The target is a UPF0033 domain-containing protein from Bacteroidales.

Target sequence: MITVDTCGTTAYSPLIPAIKAICEAPFGETLEIIMNHADAFQDLKEYLSEQSIGFREIYDGEQMTLQFTINEKF

Starting antibody Fv, with heavy (H:) and light (L:) chains each numbered sequentially: VH: EVQLVQSGAEVKKPGASVKVSCKASGYTSIKNLMHWVRQAPGQGLEWIGYIIMILRFTTYARKFQGRVTMTADTSTSTVYMELSSLRSEDTAVYYCARAESFDNGAILYWGQGTLVTVSS VL: DVQVTQSPSSLSASVGDRVTITCRSSQSLLYSNGKNMLSWYLHKPGKAPQLLIYEGSNRDSGVPDRFSGSGSGTDFTLTISSLQPEDFATYYCQQVSSLGSTFGQGTKVEIK

In silico complex, binder last:
């Protein structure tokens, strides 16, 4: 499982490091994306849904985490 | 060297749609941002949006939201920009342009441009 | 939307002059990665734009030393230390943000 913490480390959007990780992940890899921006988190969920990728949501205060598996080769 | 080759000039009537293609050749990464930028006669550069080819993830400027659609064919390294409900003020040269990397956002590679003319 | 505003809109200068162009952003472009997400381009009619400066101050490969970028946050400057005949062009700044990207309106540099 590859963990990507986007909190406070993004260039101009927490989506960019998340999207980069999705692009670079090996086929069959599980990703864990940690975010603290609700709008970006919602955008990522909508993207995964549009791609028919199932995901688990985990909430801990302001920290929001998505866990999902890359089952298709991009 | 990355090369971006765009489809040829188009003449359209108001209310029509146009679809411009941009094929990346040479060494290229389908994981980078591909921007679309236009320049109307006598005007400056105007950003339209970007697509990440492999993900088909898109972001559009608010001005174009609802009229622009960007798509990609990763097997041919080609992106497309379709602009609908054309008006005379959409007359411009349209460029595809590729960022150097995810991290710096700077546009290093530009297509040759495609003139789209909208006239009655 | 993040807006960027260039100044001046145009200028005339002689070969050898020092030229300064400014770009001001409606919000800080210094992001948490420590980088300023602002680039400068040169654009001549009939040609595609050419990258000069990225990340506020870094010259792209092959760009002459007379071009320099400075500033941070909201205020950025492109300086041409000694203007050459090939430098007459329109110059654009570009920002990248969570809302995408924006170009400044351009600065036309004309040789007297």
């Amino acid at each position: 499982m590859i963990t990507v913490d986007t909190c406070g480390t993004t260039a101009y959007s927490p989506l960019i490091p998340a999207i980069k990780a999705i692009c670079e992940a090996p086929f069959g890899e599980t990703l864990e994306i940690i975010m603290n921006h609700a709008d970006a988190f919602q955008d990522l969920k909508e993207y995964l849904s549009e791609q028919s990728i199932g995901f688990r949501e985990i909430y801990d205060g302001e920290q929001m985490t998505l866990q999902f598996t890359i089952n298709e080769k991009f | 060297e990355v090369q971006l080759v765009q489809s040829g000039a188009e003449v359209k009537k108001p209310g029509a749609s146009v679809k411009v293609s941009c094929k990346a050749s040479g060494y290229t990464s389908i994981k980078n941002l591909m921007h679309w930028v236009r320049q109307a006669p006598g005007q400056g550069l105007e950003w339209i949006g970007y697509i990440i080819m492999i993900l088909r993830f898109t972001t559009y400027a608010r001005k174009f939201q609802g009229r622009v659609t960007m798509t990609a064919d990763t097997s041919t390294s080609t992106v497309y920009m379709e602009l609908s409900s054309l008006r005379s003020e959409d007359t411009a040269v349209y460029y595809c342009a590729r960022a150097e990397s995810f991290d710096n956002g700077a546009i290093l590679y530009w297509g040759q441009g495609t003139l789209v003319t909208v006239s009655s | 939307d993040v807006q960027v505003t260039q100044s001046p809109s145009s200028l005339s200068a002689s070969v050898g002059d020092r030229v300064t162009i400014t770009c001001r952003s409606s919000q800080s472009l210094l992001y948490s990665n420590g980088k300023n997400m602002l680039s400068w381009y040169l654009h001549k009619p009939g040609k595609a734009p050419q990258l000069l400066i990225y990340e506020g101050s870094n010259r792209d490969s092959g760009v002459p030393d007379r071009f320099s970028g400075s500033g941070s946050g909201t205020d950025f400057t492109l300086t041409i230390s000694s203007l050459q005949p090939e430098d007459f062009a329109t110059y654009y700044c570009q920002q990248v943000s969570s809302l995408g990207s924006t170009f400044g309106q351009g600065t036309k540099v004309e040789i007297k």

All complexes described here are computer models, and the binding outcomes drawn from them are predictions rather than measurements.

## Mutant 1

Is L:Met37Ser good or bad for binding? The prediction is that it is bad. A long, flexible, nonpolar side chain in CDR-L1 gives way to a small polar one. Neither the starting design nor the mutant can be placed reliably on the target, so contacts cannot explain the difference. The starting design is kept.

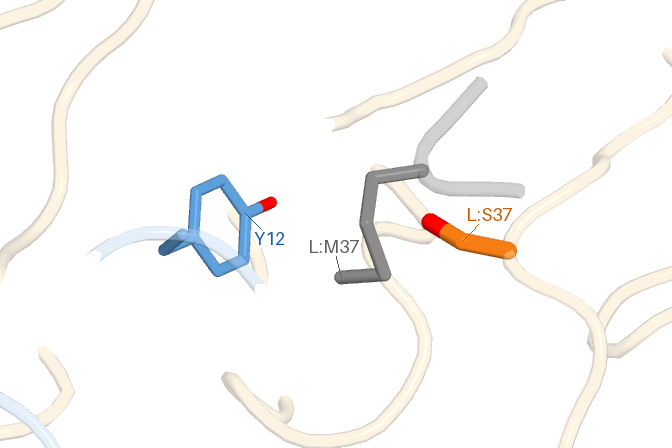
L:Met37Ser is shown near target Tyr12, with the old side chain in gray, the new one in orange and the target in blue. These views use one predicted model apiece and draw its polar contacts as dashes; the description keeps to bonds found in a majority of the models.

## Mutant 2

If the binder carried H:Leu33Ile + L:Tyr31Phe, would it bind more strongly? No, binding is predicted to weaken. The first mutation moves a side-chain branch closer to the backbone in CDR-H1, and the second removes a hydroxyl from a ring in CDR-L1. The binding mode remains uncertain, and both are dropped.

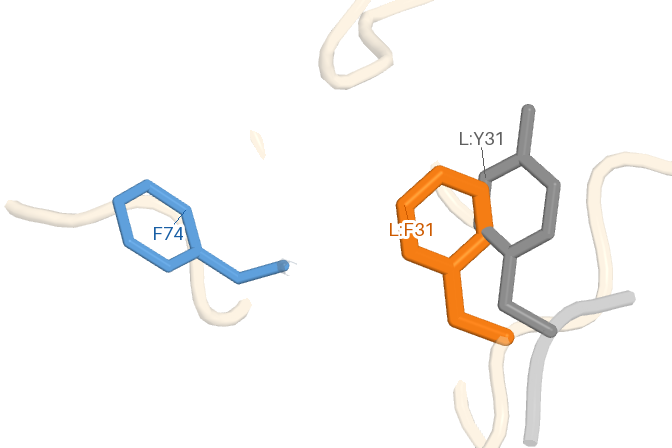
L:Tyr31Phe is shown with target Phe74, the earlier binder superimposed on the new pose.

## Mutant 3

Does H:Leu55Ile + L:Val96Gly improve or worsen binding? It worsens predicted binding. The CDR-H2 position stays hydrophobic, while glycine removes a side chain from CDR-L3 and may loosen that loop. With no dependable pose, the cause is unclear, and the starting design stands.

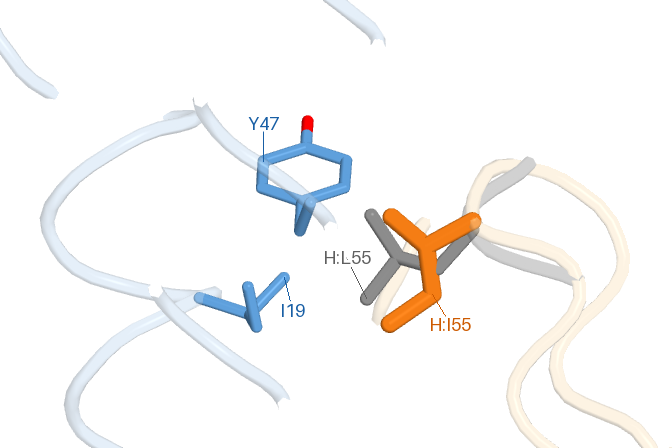
H:Leu55Ile is shown with target Ile19 and Tyr47, the earlier binder superimposed on the new pose.

## Mutant 4

Good or bad for binding: H:Lys31Val + L:Ser98Trp? Bad, according to the prediction. CDR-H1 loses a positive charge and CDR-L3 gains a large aromatic ring. Despite the added nonpolar surface, the antibody still finds no well-defined place on the target, and neither mutation is kept.

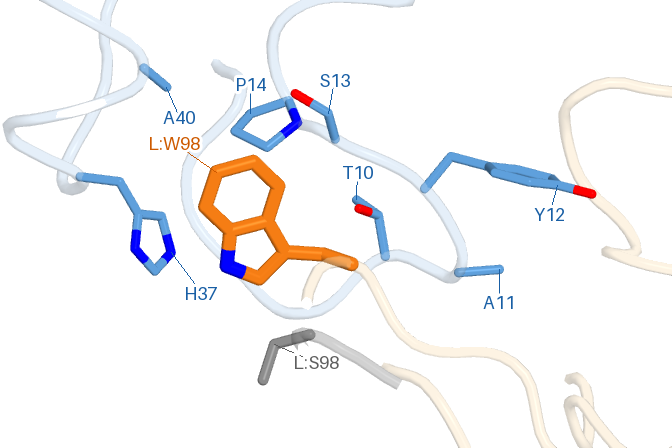
L:Ser98Trp is shown with target residues including Tyr12, Pro14 and His37, the earlier binder overlaid on the new pose.

## Mutant 5

Would H:Phe57Lys + H:Gly105Leu make binding stronger? Yes, it is predicted to get stronger, and the model now settles on a pose. H:Lys57 in CDR-H2 forms a salt bridge with Asp43 on a target helix. In CDR-H3, where glycine offered no side chain, H:Leu105 rests against Tyr12 in a target loop.

A charge pair and a nonpolar contact could together fix the antibody's orientation, though their contributions cannot be separated. This mutant becomes the best design so far.

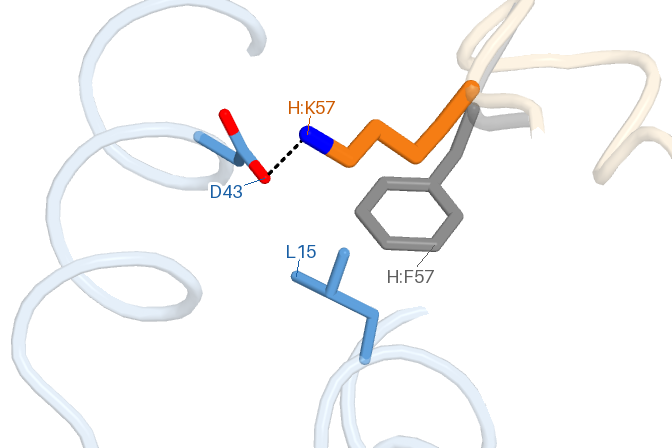
H:Phe57Lys is shown with target Leu15 and Asp43, the earlier binder overlaid on the new pose.

## Mutant 6

Can you tell whether H:Leu55Val + H:Leu105Phe improves or worsens binding? It does neither, looking neutral in the prediction. H:Leu55 lies against target Leu15, Ile19 and Tyr47, and the shorter valine no longer reaches Leu15. H:Phe105 keeps target Tyr12 and adds Ile16, while H:Arg56 gains a salt bridge to target Glu50. The gains may offset the loss, and mutant 5 remains the best design so far.

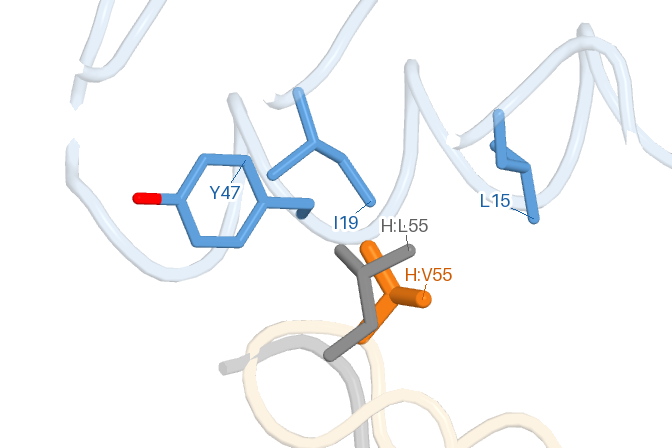
H:Leu55Val is shown with target Leu15, Ile19 and Tyr47.

## Mutant 7

Is H:Ala99Thr + H:Phe102Leu good or bad for binding? It is predicted to be good. Both mutations lie in CDR-H3, where position 99 makes no lasting contact with the target before or after. H:Phe102 leans on target Ile19 and Lys20, whereas leucine meets Ile16 and Lys20.

Leucine may fit this helix face more comfortably, or threonine may help indirectly through the shape of the loop. Both are carried forward.

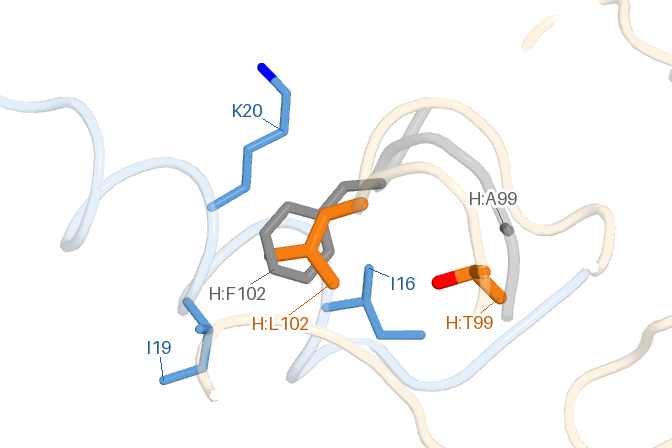
H:Ala99Thr + H:Phe102Leu is shown with target Ile16, Ile19 and Lys20.

## Mutant 8

With H:Lys31Glu + L:Val96Thr, would the binder hold the target more tightly? No, its predicted hold weakens. H:Lys31 lies against target Cys23 and hydrogen-bonds to the backbone of Phe74. The shorter, negatively charged glutamate loses both interactions and only grazes target Ile19.

The light-chain mutation trades a faint contact with target Ala11 for a fuller one with Tyr12, which apparently does not compensate. The pair is dropped.

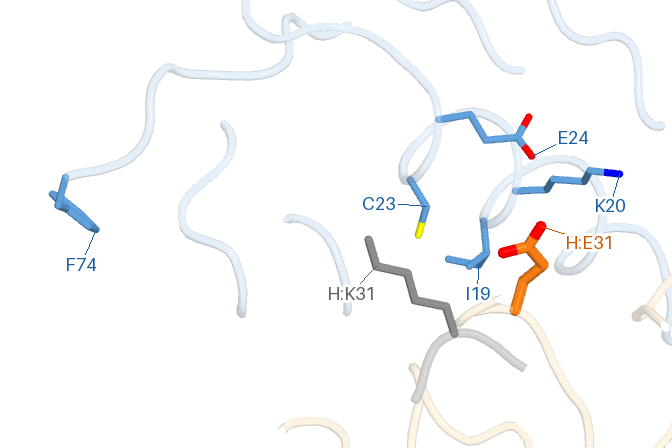
H:Lys31Glu is shown with target Ile19, Lys20, Cys23, Glu24 and Phe74.

## Mutant 9

Does H:Ile54Thr + L:Ser97Thr improve or worsen binding? It worsens it in the model. H:Thr54 in CDR-H2 still meets target Ile19 and Tyr47, but brings a hydroxyl to a largely nonpolar patch, which may be costly. L:Ser97 brushes target Ala11 and Tyr12, while threonine brushes only Ala11, and L:Ser32 loses its hydrogen bond to the backbone of target Gly8. Either mutation could be responsible, and neither is kept.

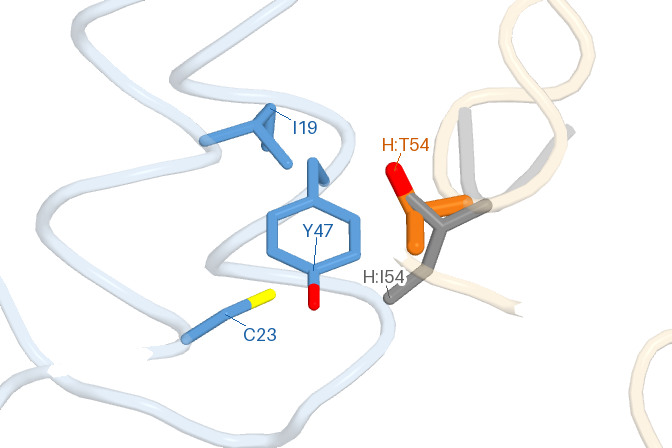
H:Ile54Thr is shown with target Ile19, Cys23 and Tyr47.

## Mutant 10

Good or bad for binding: H:Leu102Asp + L:Ser97Gly? Bad, by prediction. Aspartate keeps leucine's neighbors, target Ile16 and Lys20, and glycine keeps serine's faint contacts with target Ala11 and Tyr12. Elsewhere, H:Lys31 reaches target Ile19, H:Asp103 is no longer near the like-charged target Glu24, and target Tyr12 exchanges L:Ser98 for H:Leu33 and a hydrogen bond with H:His35.

These mostly favorable shifts do not explain the result. A carboxylate beside target Ile16, or a looser CDR-L3, may outweigh them. Mutant 7 stays in place.

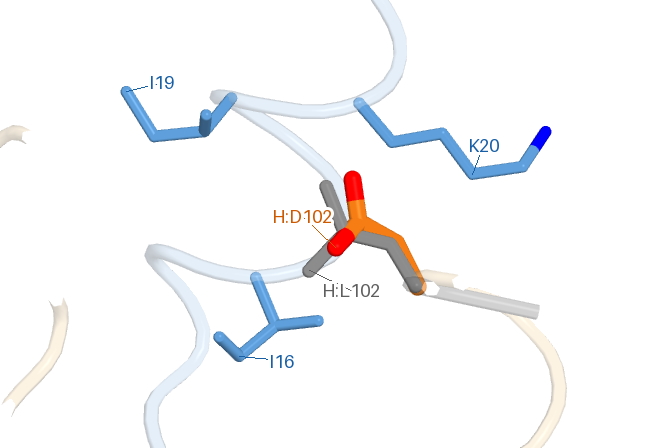
H:Leu102Asp is shown with target Ile16, Ile19 and Lys20.

## Mutant 11

If the binder carried H:Ile54Trp, would binding get stronger? No, it is predicted to become far weaker. Isoleucine sits against target Ile19 and Tyr47, and with tryptophan in its place the complex no longer has a reliable pose. The large, rigid ring system probably does not fit there. H:Ile54 is retained.

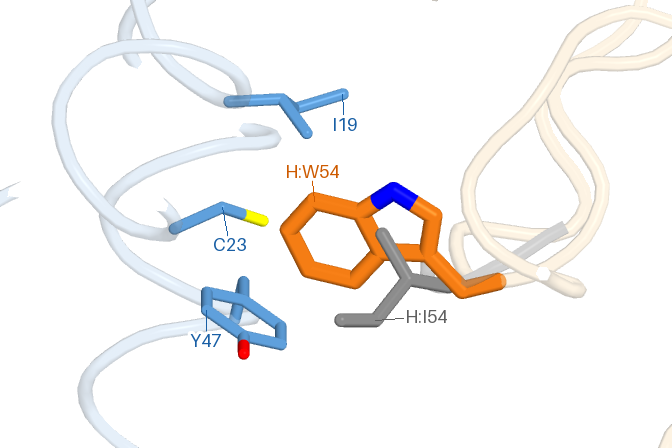
H:Ile54Trp is shown with target Ile19, Cys23 and Tyr47.

## Mutant 12

Can you tell whether H:Lys57Tyr + H:Leu102Phe helps or hurts binding? It is predicted to hurt. Tyrosine stays against target Asp43 and also reaches Leu15, but cannot form lysine's salt bridge. Phenylalanine adds target Ile19 to the contacts with Ile16 and Lys20. The extra aromatic surface may not repay the lost charge pair, or the ring at H:102 may fit less well. Both mutations are discarded.

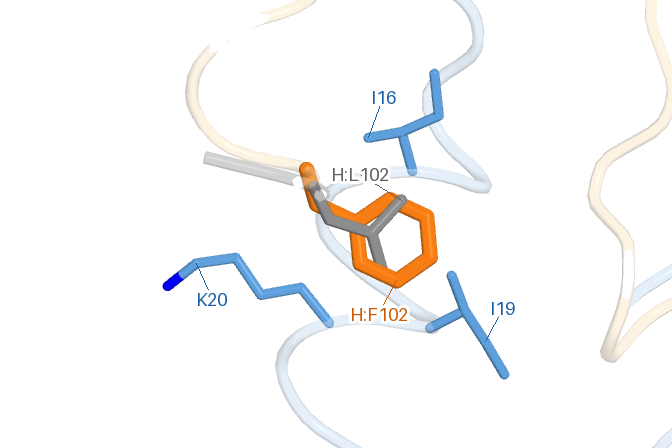
H:Leu102Phe is shown with target Ile16, Ile19 and Lys20.

## Mutant 13

Is H:Leu55Ile + L:Val96Arg good or bad for binding? Good, the prediction says. The contacts give no clear reason: isoleucine covers target Leu15, Ile19 and Tyr47 as leucine does, and arginine, like valine, only skims target Ala11.

H:Leu55Ile also appears in the unsuccessful mutant 3, so the accompanying mutation or the surrounding design seems to matter. The pair joins the best design so far.

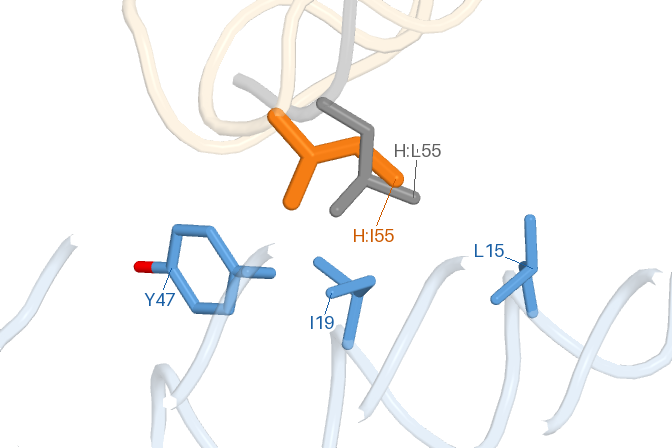
H:Leu55Ile is shown with target Leu15, Ile19 and Tyr47.

## Mutant 14

Would H:Lys31Tyr + H:Ile54Phe strengthen binding? No, predicted binding weakens sharply. Tyrosine keeps lysine's contact with target Cys23. H:Ile54 by now touches target Ile19, Cys23 and Tyr47 only lightly, while phenylalanine presses against all of them as well as Ile22 and Phe74.

More contact need not mean a better fit. As with tryptophan, an aromatic ring at H:54 may crowd the site, although losing H:Lys31 could also contribute. Neither mutation is kept.

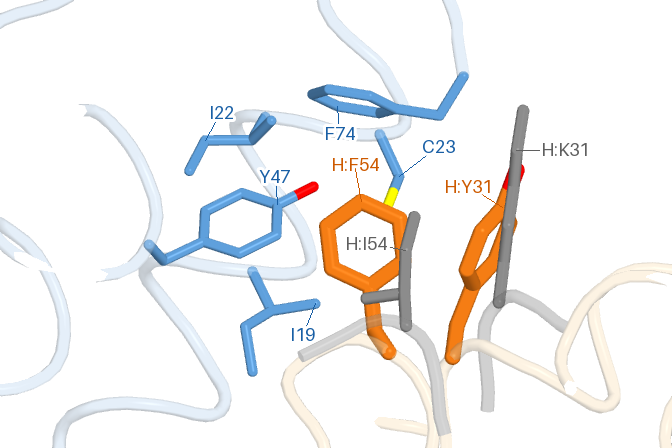
H:Lys31Tyr + H:Ile54Phe is shown with target Ile19, Ile22, Cys23, Tyr47 and Phe74.

## Mutant 15

Does H:Thr58Pro improve or worsen binding? It greatly improves predicted binding. Neither residue at this CDR-H2 position makes sustained contact with the target. Yet H:Leu33, H:His35 and H:Tyr50 now gather against target Tyr12, while L:Ser98 lets go of it.

Proline restricts the backbone, and may hold CDR-H2 in a shape that helps the heavy chain receive that ring. The mutation is carried forward.

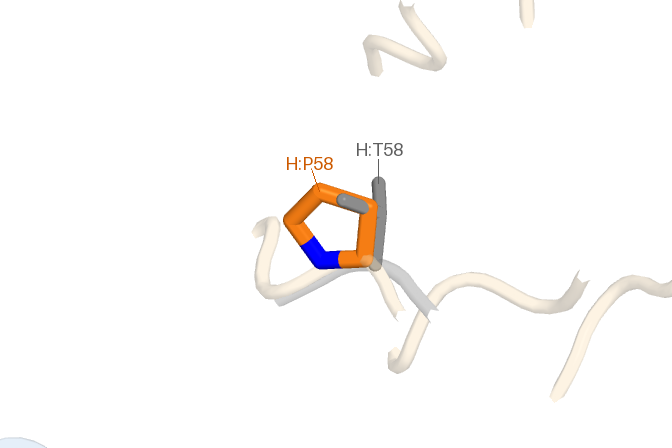
H:Thr58Pro is shown with no target residue near enough to be drawn.

## Mutant 16

Good or bad for binding: H:Tyr50Val + L:Met37Leu? The computed answer is bad. Valine still touches target Tyr12, but has less surface to offer than tyrosine. L:Met37 rests on target Ala11, whereas the branched leucine merely grazes Thr10. Although H:Lys57 gains a contact with target Leu15, the fit around the target loop is probably poorer. Mutant 15 remains the best design so far.

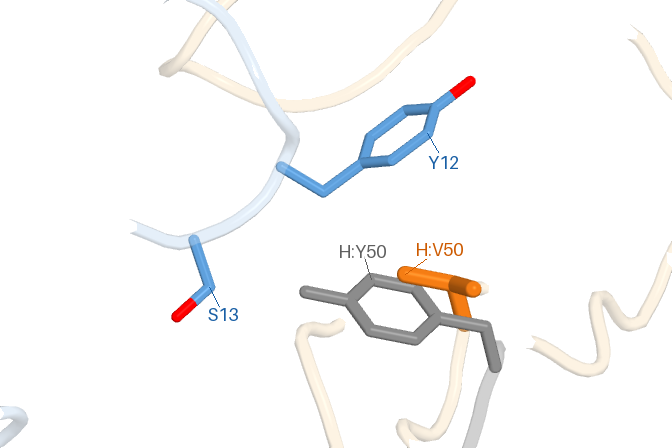
H:Tyr50Val is shown with target Tyr12 and Ser13.

## Mutant 17

If the binder carried H:Lys31Ile + H:Tyr50Lys, would it bind more strongly? No, it is expected to bind far more weakly. Beforehand, H:Lys31 meets target Cys23 and H:Tyr50 meets target Tyr12; afterward, no trustworthy pose remains. A charge in the pocket around Tyr12 is a plausible cause, but the CDR-H1 mutation may share the blame. Both are dropped.

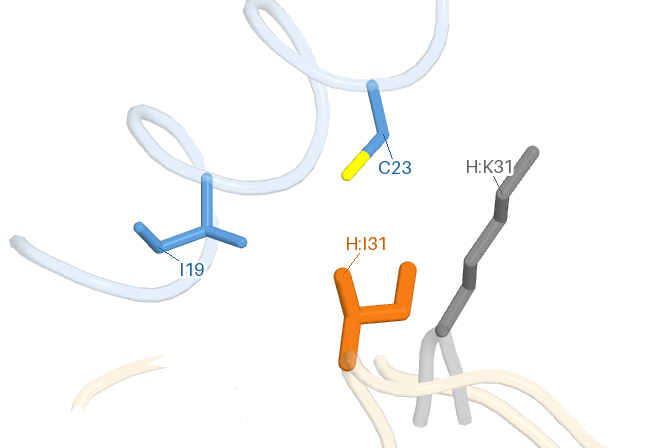
H:Lys31Ile is shown with target Ile19 and Cys23.

## Mutant 18

Can you tell whether H:Leu108Ala + L:Arg96Thr improves or worsens binding? It is predicted to worsen it. L:Arg96 now lies against target Ala11 and Tyr12, and the shorter threonine keeps only a glancing contact with Ala11. H:108 has no steady contact with the target in either form, though leucine may support CDR-H3 from within.

Target Tyr12 also leaves H:Leu33, H:His35 and H:Tyr50 and returns to L:Ser98, reversing the shift seen with H:Thr58Pro. Either mutation could cause this, and neither is kept.

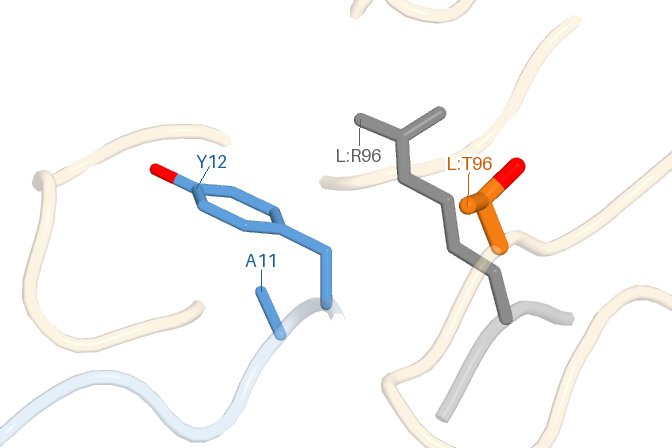
L:Arg96Thr is shown with target Ala11 and Tyr12.

## What the predictions favor

Mutant 15 is the best design overall, with a confidently modeled interface and far better predicted binding than the start. It carries H:Leu55Ile + H:Phe57Lys + H:Thr58Pro + H:Ala99Thr + H:Phe102Leu + H:Gly105Leu + L:Val96Arg.

Final sequence: VH: EVQLVQSGAEVKKPGASVKVSCKASGYTSIKNLMHWVRQAPGQGLEWIGYIIMIIRKPTYARKFQGRVTMTADTSTSTVYMELSSLRSEDTAVYYCARTESLDNLAILYWGQGTLVTVSS VL: DVQVTQSPSSLSASVGDRVTITCRSSQSLLYSNGKNMLSWYLHKPGKAPQLLIYEGSNRDSGVPDRFSGSGSGTDFTLTISSLQPEDFATYYCQQRSSLGSTFGQGTKVEIK

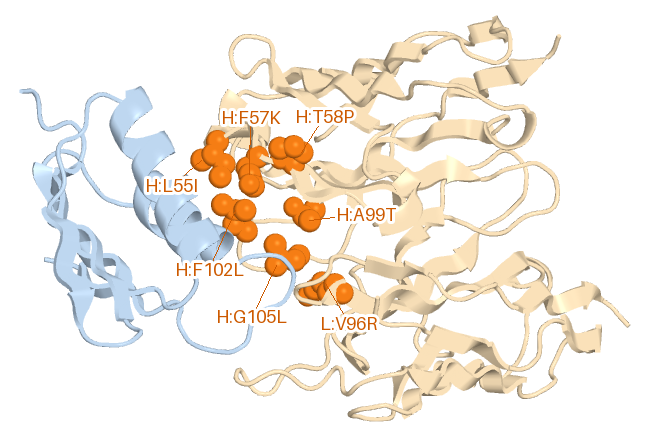
The final complex shows the target in pale blue and the binder in pale orange, with side chains that differ from the start as orange spheres.

The predictions favor a binder that surrounds target Tyr12 with mostly aromatic and aliphatic surface, supplied by H:Leu33, H:His35, H:Tyr50 and H:Leu105 together with L:Arg96 and L:Ser101. L:Tyr31 and L:Met37 cover the adjoining target loop from Thr9 to Ala11, while L:Ser32 and L:Ser97 hydrogen-bond to the target backbone at Thr9 and Tyr12. Proline at H:58, the only improvement traced to a single mutation, appears to support the pocket indirectly.

Along the target helices, medium-sized aliphatic side chains are preferred, with H:Ile52, H:Ile55 and H:Leu102 covering the patch formed by Leu15, Ile16, Ile19 and Tyr47. Complementary charges border it: H:Lys57 pairs with target Asp43, H:Arg56 with Glu50, and H:Asp103 with Lys20, despite lying near Glu24. H:Lys31 rests against target Cys23.

The clearest thing to avoid is an aromatic ring at H:54. With less certainty, because the mutations come in pairs, the predictions also disfavor threonine at H:54, aspartate at H:102, replacing H:Lys31 or H:Lys57, and shrinking or charging H:Tyr50. They favor side chains that match the local shape and chemistry over those that simply touch more of the target.